The target is the T6SS Transcription factor RovC-like DNA binding domain-containing protein from Alphaproteobacteria.

Target sequence: MAKPQFLDEPPQDQQLTSYDREHMALYLRLLDAHRDGADWREAVQILFKLDPAVDPERCRKVHDAHLARAQWMTEHGYRELLGRDRPG

Starting antibody Fv, with heavy chain (HC) and light chain (LC) each numbered sequentially: VH: QVQLVQSGAEVKKPGSSVKVSCKASGGIFKYYAFHWVRQAPGQGLEWMGGIIVRSGTTDYNQRFKGRVTITADESTSTAYMELSSLRSEDTAVYYCARSENRSLYASDNLYWGQGTLVTVSS VL: DIVMTQTPLSLSVTPGQPASISCRSSQSLLFHGFAHLLHWYLQKPGQSPQLLIYFASIRASGVPDRFSGSGSGTDFTLKISRVEAEDVGVYYCMQLLQVPLTFGQGTKLEIK

Predicted complex (target, then binder):
């Protein structure tokens, strides 16, 4: 395959990455599901198209890592988006 | 692949009611929220309300003053919108739409049905 | 309610020329500090609305790169770098920050 839709874990950085910018919809969907109390197995199946019955450990890791990154973004992402999108 | 198939066109008399159906395929029906949007001839789009299927929670545009009832049937994967006390200005195409979200807002995409023409005339 | 105001309400454009559509909201559409809940739809004649741009700037799958969205806060712009005959229809901006969900009045794009 030429390009995967997602990594198992988002790249970790103190600033927003290109991966983060490309996956904003995914992060918002995860935050929505988390706020609503959705079962993580249902969320990972819907949002990542993974089958939690096949590889539950990987599915949980993918889900939790992206949710953690999305939560980090609610605390830090606003400033970095403004700084990067301010041409002269 | 998501598909939303709506019931056929209807002709109604003033004062009556109409109930439009929206059968969804693709995905887990109760995971999502469903919306109803209408468009009068030559006019823009107007949100009527929506339902969170999982909880049955609804919210309505107050412009309709209680004339709209939105329901969902999990056993048939079908959402419904009923508009009562019809007037000639209710002549419009009525769309159902499904979001990728579990809530009625903060949505990142809407998938639209084909629309249902409701004509209200005496 | 969040009021969405589009300008212009109609455009007549020669094929190959650019077009620009403005959308202004009555309050900021910023959500969680990093996303603007503003989408652009195209409704071609006789069809349901189709998504072009979501979160103000992200092209939907299958949308040509001649479409772009920009803006922040309350001011948003949809641009078409080179208008083609298939682009005719009515363009709507829509806010999804809060219910009731609201649309701009629409901008009708026609070919000269």
């Amino acid at each position: 395959m030429a390009k995967p839709q997602f990594l198992d874990e988002p790249p970790q950085d103190q600033q927003l990455t290109s991966y983060d910018r490309e996956h904003m919809a995914l992060y918002l969907r995860l935050l929505d599901a988390h706020r609503d109390g959705a079962d993580w197995r249902e969320a990972v199946q819907i949002l990542f198209k993974l089958d939690p019955a096949v590889d539950p450990e990987r599915c949980r890791k993918v889900h939790d890592a992206h949710l953690a990154r999305a939560q980090w973004m609610t605390e830090h992402g606003y400033r970095e988006l403004l700084g990067r999108d301010r041409p002269g | 692949q998501v598909q939303l198939v709506q019931s056929g066109a209807e002709v109604k008399k003033p004062g009556s009611s109409v109930k439009v159906s929206c059968k969804a395929s693709g995905g887990i029906f109760k995971y999502y929220a469903f919306h109803w949007v209408r468009q009068a001839p030559g006019q823009g789009l107007e949100w009527m309300g929506g339902i969170i299927v999982r909880s049955g929670t609804t919210d309505y545009n107050q412009r309709f003053k209680g004339r709209v009832t939105i329901t969902a049937d999990e056993s048939t994967s079908t959402a419904y919108m009923e508009l009562s006390s019809l007037r000639s200005e209710d002549t419009a195409v009525y769309y159902c739409a499904r979001s990728e979200n579990r809530s009625l807002y903060a949505s990142d995409n809407l998938y639209w049905g084909q629309g249902t023409l409701v004509t209200v005339s005496s | 309610d969040i009021v969405m105001t589009q300008t212009p309400l109609s455009l007549s454009v020669t094929p190959g020329q650019p077009a620009s559509i403005s959308c202004r909201s009555s309050q900021s559409l910023l959500f969680h500090g990093f996303a603007h809940l503003l989408h652009w739809y195209l409704q071609k004649p006789g069809q349901s609305p189709q998504l072009l741009i979501y979160f103000a700037s992200i092209r939907a799958s299958g949308v040509p790169d001649r479409f772009s969205g920009s803006g922040s806060g309350t001011d948003f712009t949809l641009k078409i770098s080179r208008v083609e005959a298939e682009d005719v229809g009515v363009y709507y901006c829509m806010q999804l920050l809060q219910v009731p969900l609201t649309f701009g009045q629409g901008t009708k794009l026609e070919i000269k």

All structures and binding effects described here are computed predictions, not laboratory measurements.

## Variant 1: LC F31R

LC F31, in CDR-L1, rests against target L28, and this variant makes it an arginine. The replacement is predicted to be neutral, so the starting design remains the parent, the best design so far on which each variant is built.

The arginine forms a salt bridge with target D32 but also sits near the like-charged target R35. The pose shifts, and LC G33 loses its backbone hydrogen bond to target Y78. Gains and losses probably cancel.

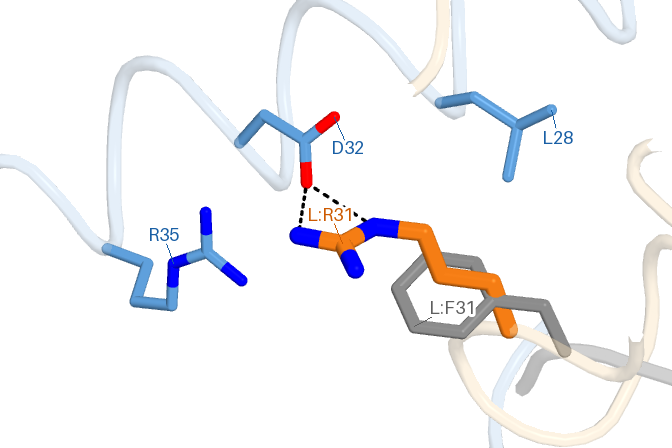
LC F31R beside target L28, D32 and R35, with the old side chain in gray, the new one in orange and target residues in blue. Here and below, any dashes link polar atoms that lie close in one sampled model; the text goes by what most predictions agree on, which may be fewer bonds.

## Variant 2: HC R98L/LC I58L

HC R98 in CDR-H3 has no stable contact with the target, while LC I58 in CDR-L2 lies against target M24. With leucine at both positions, predicted affinity rises, and this variant becomes the parent.

HC L98 still makes no lasting contact, and LC L58 only grazes target R21. The contacts do not explain the gain, and neither replacement can be credited alone.

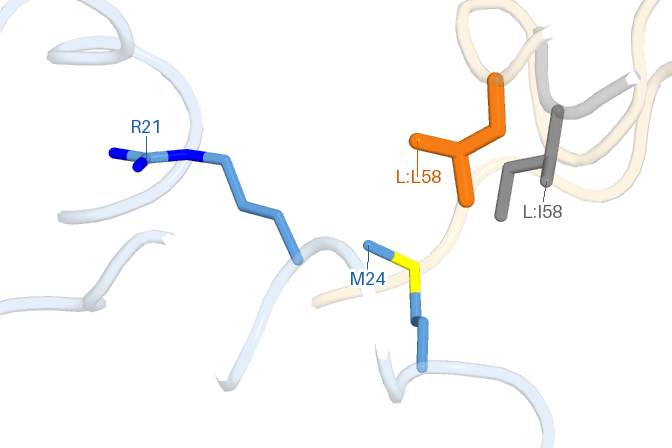
LC I58L with target R21 and M24.

## Variant 3: LC L30Y/F34I

Both replacements fall in CDR-L1. LC L30 touches target Y78, and LC F34 nestles among the target's helical residues M24, L28, L31, M73 and T74. The variant ranks far worse than the parent and is dropped.

No reliable pose emerges, so there are no new contacts to read. A shorter, branched isoleucine may fail to fill the space of the phenyl ring, though the bulkier tyrosine could also be responsible.

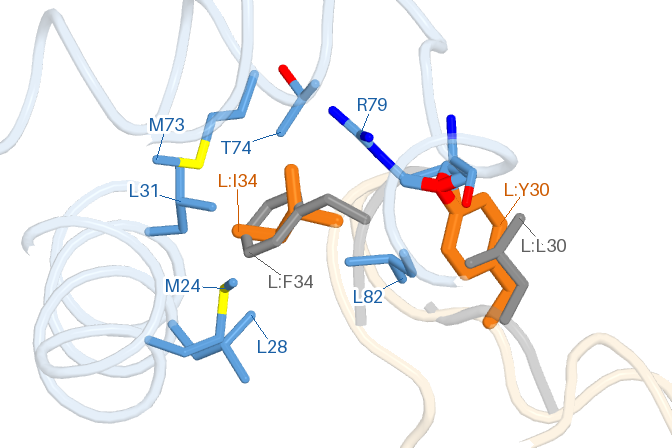
LC L30Y/F34I with target residues including M24, L28, L31, M73 and T74.

## Variant 4: HC R102D

In the parent, HC R102 of CDR-H3 lies along target D32 and A33 and forms a salt bridge with target D36. Aspartate shortens the side chain and reverses its charge. Computed binding goes up, making this the new parent.

The antibody settles into a shifted pose, with HC D102 against target I46 and HC S103 against target R29, while HC E100 loses its salt bridge to that arginine. An acid may suit the surroundings of the basic R29, but the benefit could also come from the wider rearrangement.

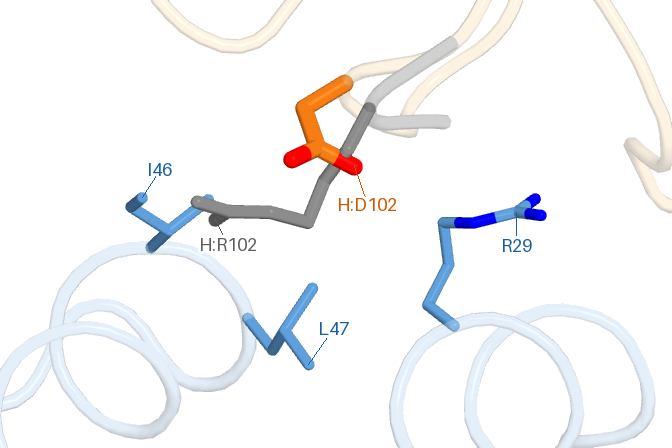
HC R102D near target R29, I46 and L47, with the previous binder overlaid on the new pose.

## Variant 5: LC F34Y/Y54F

One ring gains a hydroxyl and another loses one. LC F34 sits in its largely nonpolar patch, which now includes target G77 and Y78, and the framework residue LC Y54 hydrogen-bonds to the backbone of target R21. Predicted affinity falls sharply, and the parent stays.

LC Y34 reaches target L81 but no longer touches L31 or G77. LC F54 cannot make the hydrogen bond and merely brushes target R21. Burying a polar group, losing that bond, or both could account for the drop.

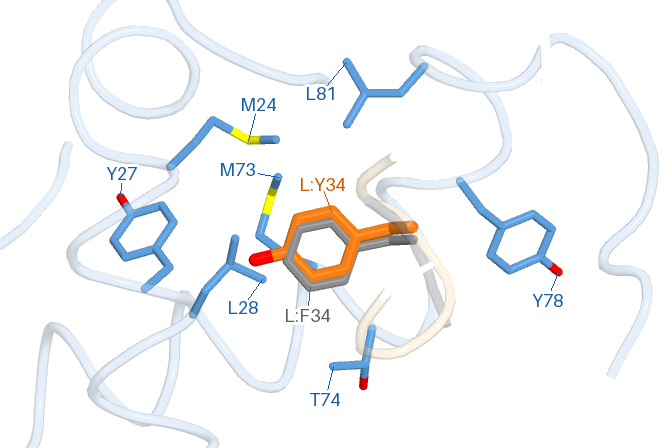
LC F34Y among target M24, Y27, L28, M73, T74, Y78 and L81.

## Variant 6: LC H32D

LC H32 in CDR-L1 leans on target L28 and L31 and hydrogen-bonds to target D32. With aspartate in its place, the variant underperforms in silico and is set aside.

The new acid forms a salt bridge with target R35, and HC D102 gains one with target R29. These apparently do not repay the histidine's lost packing and hydrogen bond, perhaps because exposed ion pairs must compete with water.

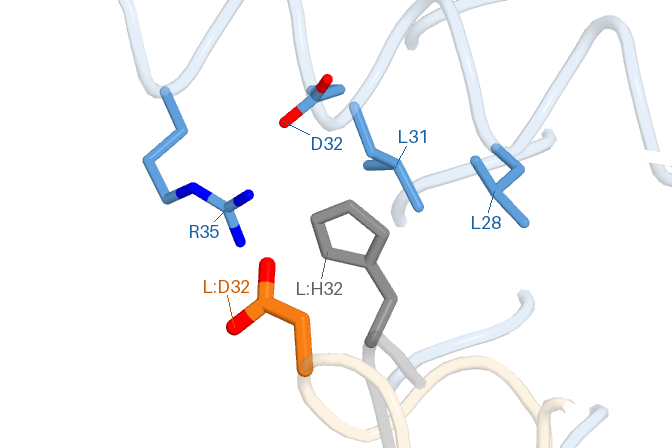
LC H32D with target L28, L31, D32 and R35.

## Variant 7: HC Y31R

HC Y31 in CDR-H1 lies against target K49. Arginine here is predicted to be strongly deleterious, so the parent is kept.

HC R31 still touches the lysine, and no contact disappears elsewhere. The likely cost is electrostatic, since two positively charged side chains are now neighbors.

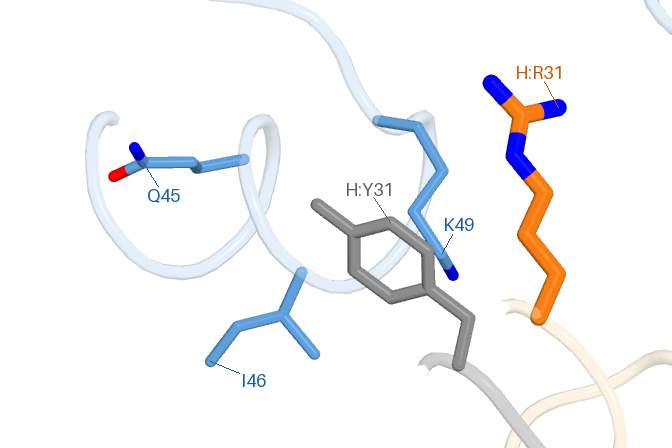
HC Y31R with target Q45, I46 and K49.

## Variant 8: HC Y31D

The same tyrosine beside target K49 now becomes aspartate. This variant outperforms the parent in silico and takes its place.

HC D31 keeps the contact with target K49, while HC R54 loses its contact with target I46. No salt bridge appears in this model, but the opposite results for arginine and aspartate suggest that the site prefers a negative charge.

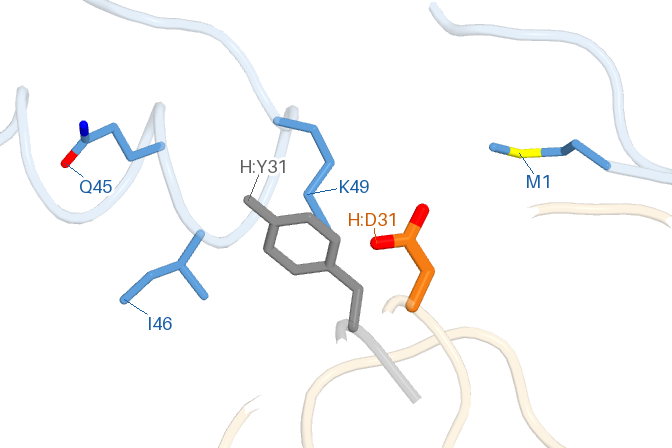
HC Y31D with target M1, Q45, I46 and K49.

## Variant 9: LC F55I

LC F55 in CDR-L2 covers target M24 and L28, one helical turn apart. When isoleucine replaces it, computed binding goes down, and the phenylalanine stays.

LC I55 reaches only target M24, and HC D108 loses its hydrogen bond to the backbone of target A25. Being hydrophobic seems insufficient here, as the smaller side chain does not span the same surface.

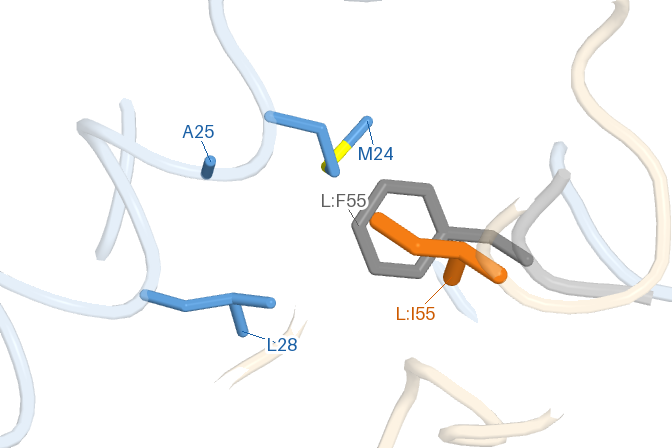
LC F55I with target M24, A25 and L28.

## Variant 10: HC D102L

HC D102 touches the nonpolar target I46, and this variant puts leucine there. It ranks far worse, leaving the parent unchanged.

Leucine also touches target I46, while LC G33 loses a backbone hydrogen bond to target R86. The local packing does not explain so large a drop. Since aspartate beats both arginine and leucine, its charge may be what matters, with target R29 and K49 nearby.

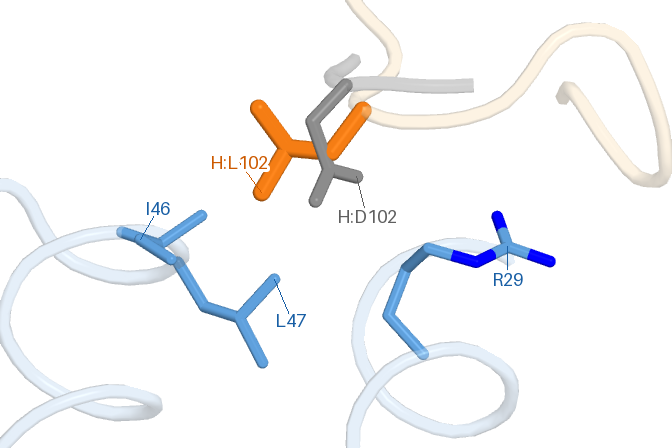
HC D102L with target R29, I46 and L47.

## Variant 11: HC D31V/LC L37Q

HC D31 sits against target K49, and LC L37 in CDR-L1 makes only glancing contact with target L28. Together, the replacements are predicted to be deleterious, and neither is carried forward.

Both new side chains keep the contacts of the old ones. Losing the negative charge beside target K49 would fit the earlier results at HC position 31, but the glutamine may contribute too.

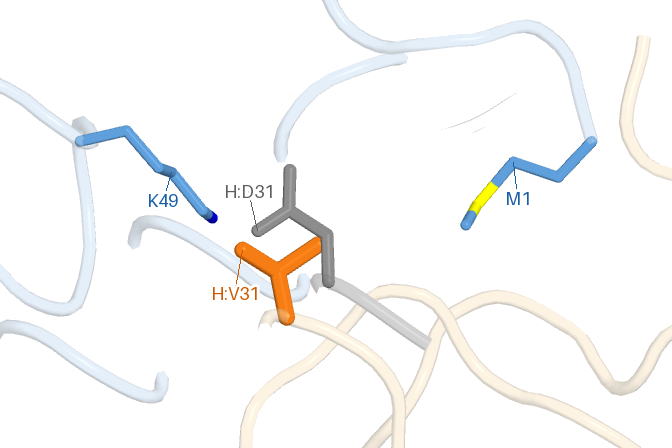
HC D31V with target M1 and K49.

## Variant 12: LC F55W

Tryptophan puts a larger ring system where LC F55 meets target M24 and L28. Predicted affinity falls steeply, and the parent is retained.

LC W55 keeps those contacts and adds target A25, but HC D102 comes away from target I46. The extra bulk may disturb how neighboring loops sit. With isoleucine also ranking worse, the site appears to favor the size and shape of phenylalanine.

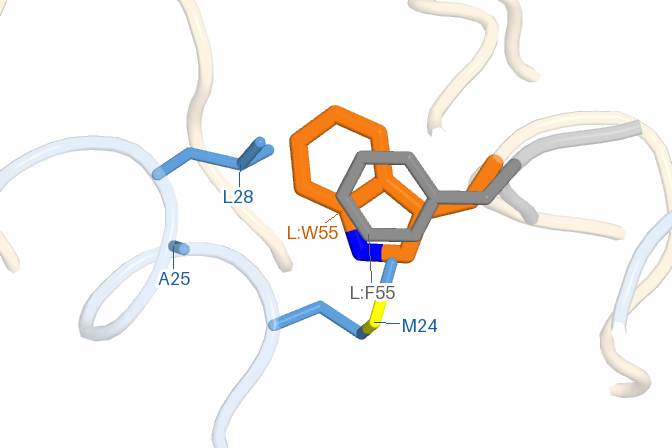
LC F55W with target M24, A25 and L28.

## Variant 13: HC E100M/LC F34R

HC E100 in CDR-H3 just skims target A2 and K3, whereas LC F34 is surrounded by target M24, L28, L31, M73, T74, G77 and Y78. The variant underperforms in silico by a wide margin and is discarded.

Its pose is too uncertain to assign contacts. Placing a charged arginine in a mostly nonpolar patch is the likelier cause, although the methionine is not tested separately.

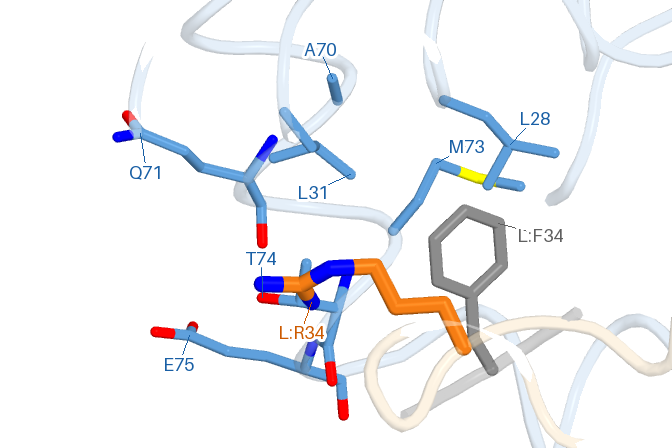
LC F34R overlaid on the parent's pose, with target residues including L28, L31, M73 and T74.

## Variant 14: HC E100Y

Here HC E100, with its faint contact to target A2 and K3, is replaced on its own by tyrosine. Computed binding is essentially unchanged, so the parent keeps its glutamate.

The tyrosine lies against target A2 and K3 and hydrogen-bonds to the backbone of target M1 and K3. These residues form the N-terminal loop, which may be too mobile for extra contacts to pay off.

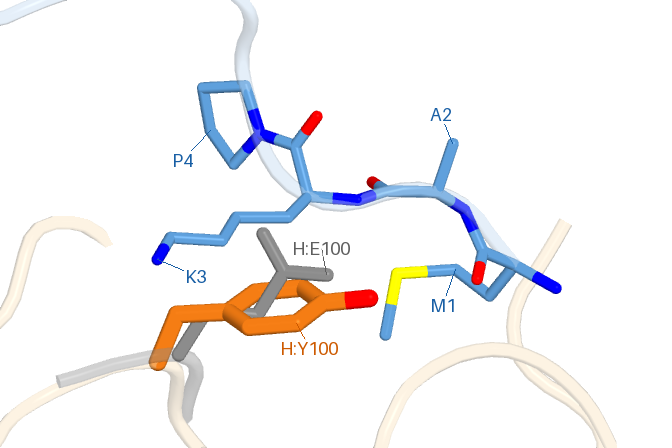
HC E100Y with target M1, A2, K3 and P4.

## Variant 15: LC S57R

LC S57 in CDR-L2 hydrogen-bonds to the backbone of target L81. The arginine variant ranks worse than the parent and is not adopted.

LC R57 preserves that bond and spreads over target L81, L82 and G83. Elsewhere, LC L30 loses target Y78, LC H32 loses target L28, and HC D102 trades target I46 for a salt bridge with K49. The long side chain probably gains its contacts at the expense of more useful packing.

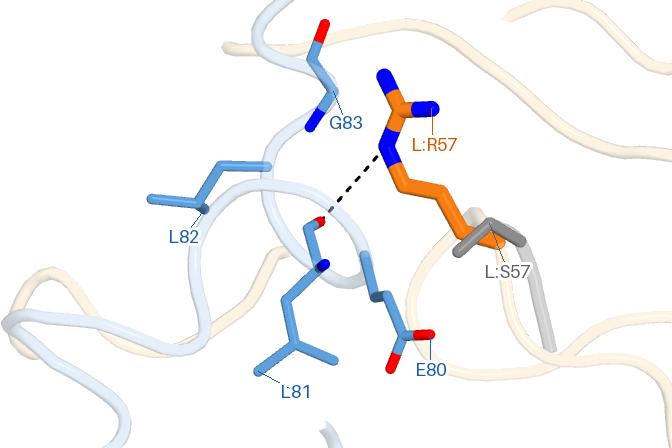
LC S57R with target E80, L81, L82 and G83.

## The best design and what the target favors

Variant 8 is the best overall. It carries HC Y31D/R98L/R102D and LC I58L, ranks far better than the starting design, and has a confidently predicted interface.

Final sequence: VH: QVQLVQSGAEVKKPGSSVKVSCKASGGIFKDYAFHWVRQAPGQGLEWMGGIIVRSGTTDYNQRFKGRVTITADESTSTAYMELSSLRSEDTAVYYCALSENDSLYASDNLYWGQGTLVTVSS VL: DIVMTQTPLSLSVTPGQPASISCRSSQSLLFHGFAHLLHWYLQKPGQSPQLLIYFASLRASGVPDRFSGSGSGTDFTLKISRVEAEDVGVYYCMQLLQVPLTFGQGTKLEIK

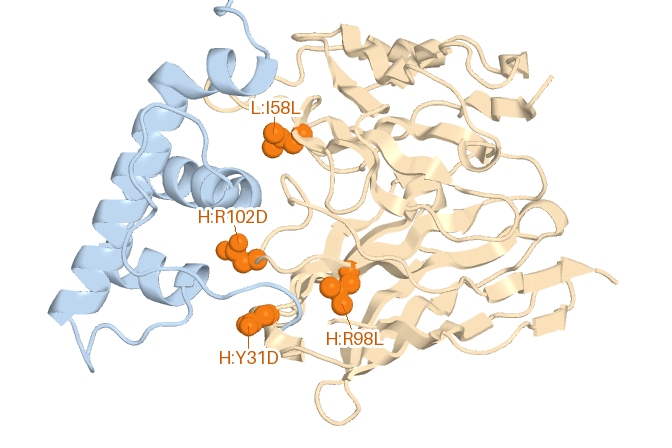
The final complex, with the target in pale blue, the binder in pale orange and the side chains that differ from the start as orange spheres.

The predictions favor a light chain that closely fits the nonpolar helical surface around target M24, L28, L31, M73 and Y78. Phenylalanine ranks best at LC positions 34 and 55, although every test of position 34 includes a second replacement. Around these rings, LC H32 combines packing with a hydrogen bond to target D32, LC L30 covers target Y78, and LC Y54 and S57 hydrogen-bond to the target backbone.

On the heavy chain, the predictions favor aspartate at positions 31 and 102, near target K49, I46 and R29. The leucines at HC 98 and LC 58 are favored as a pair, for reasons the contacts leave open.

The models argue against positive or nonpolar side chains in place of those aspartates, a smaller or larger residue at LC 55, an acid at LC 32, arginine at LC 57 and, less certainly, polar groups at LC 34. Extra salt bridges or contacts at the rim do not by themselves raise predicted affinity, so preserving the central packing comes first.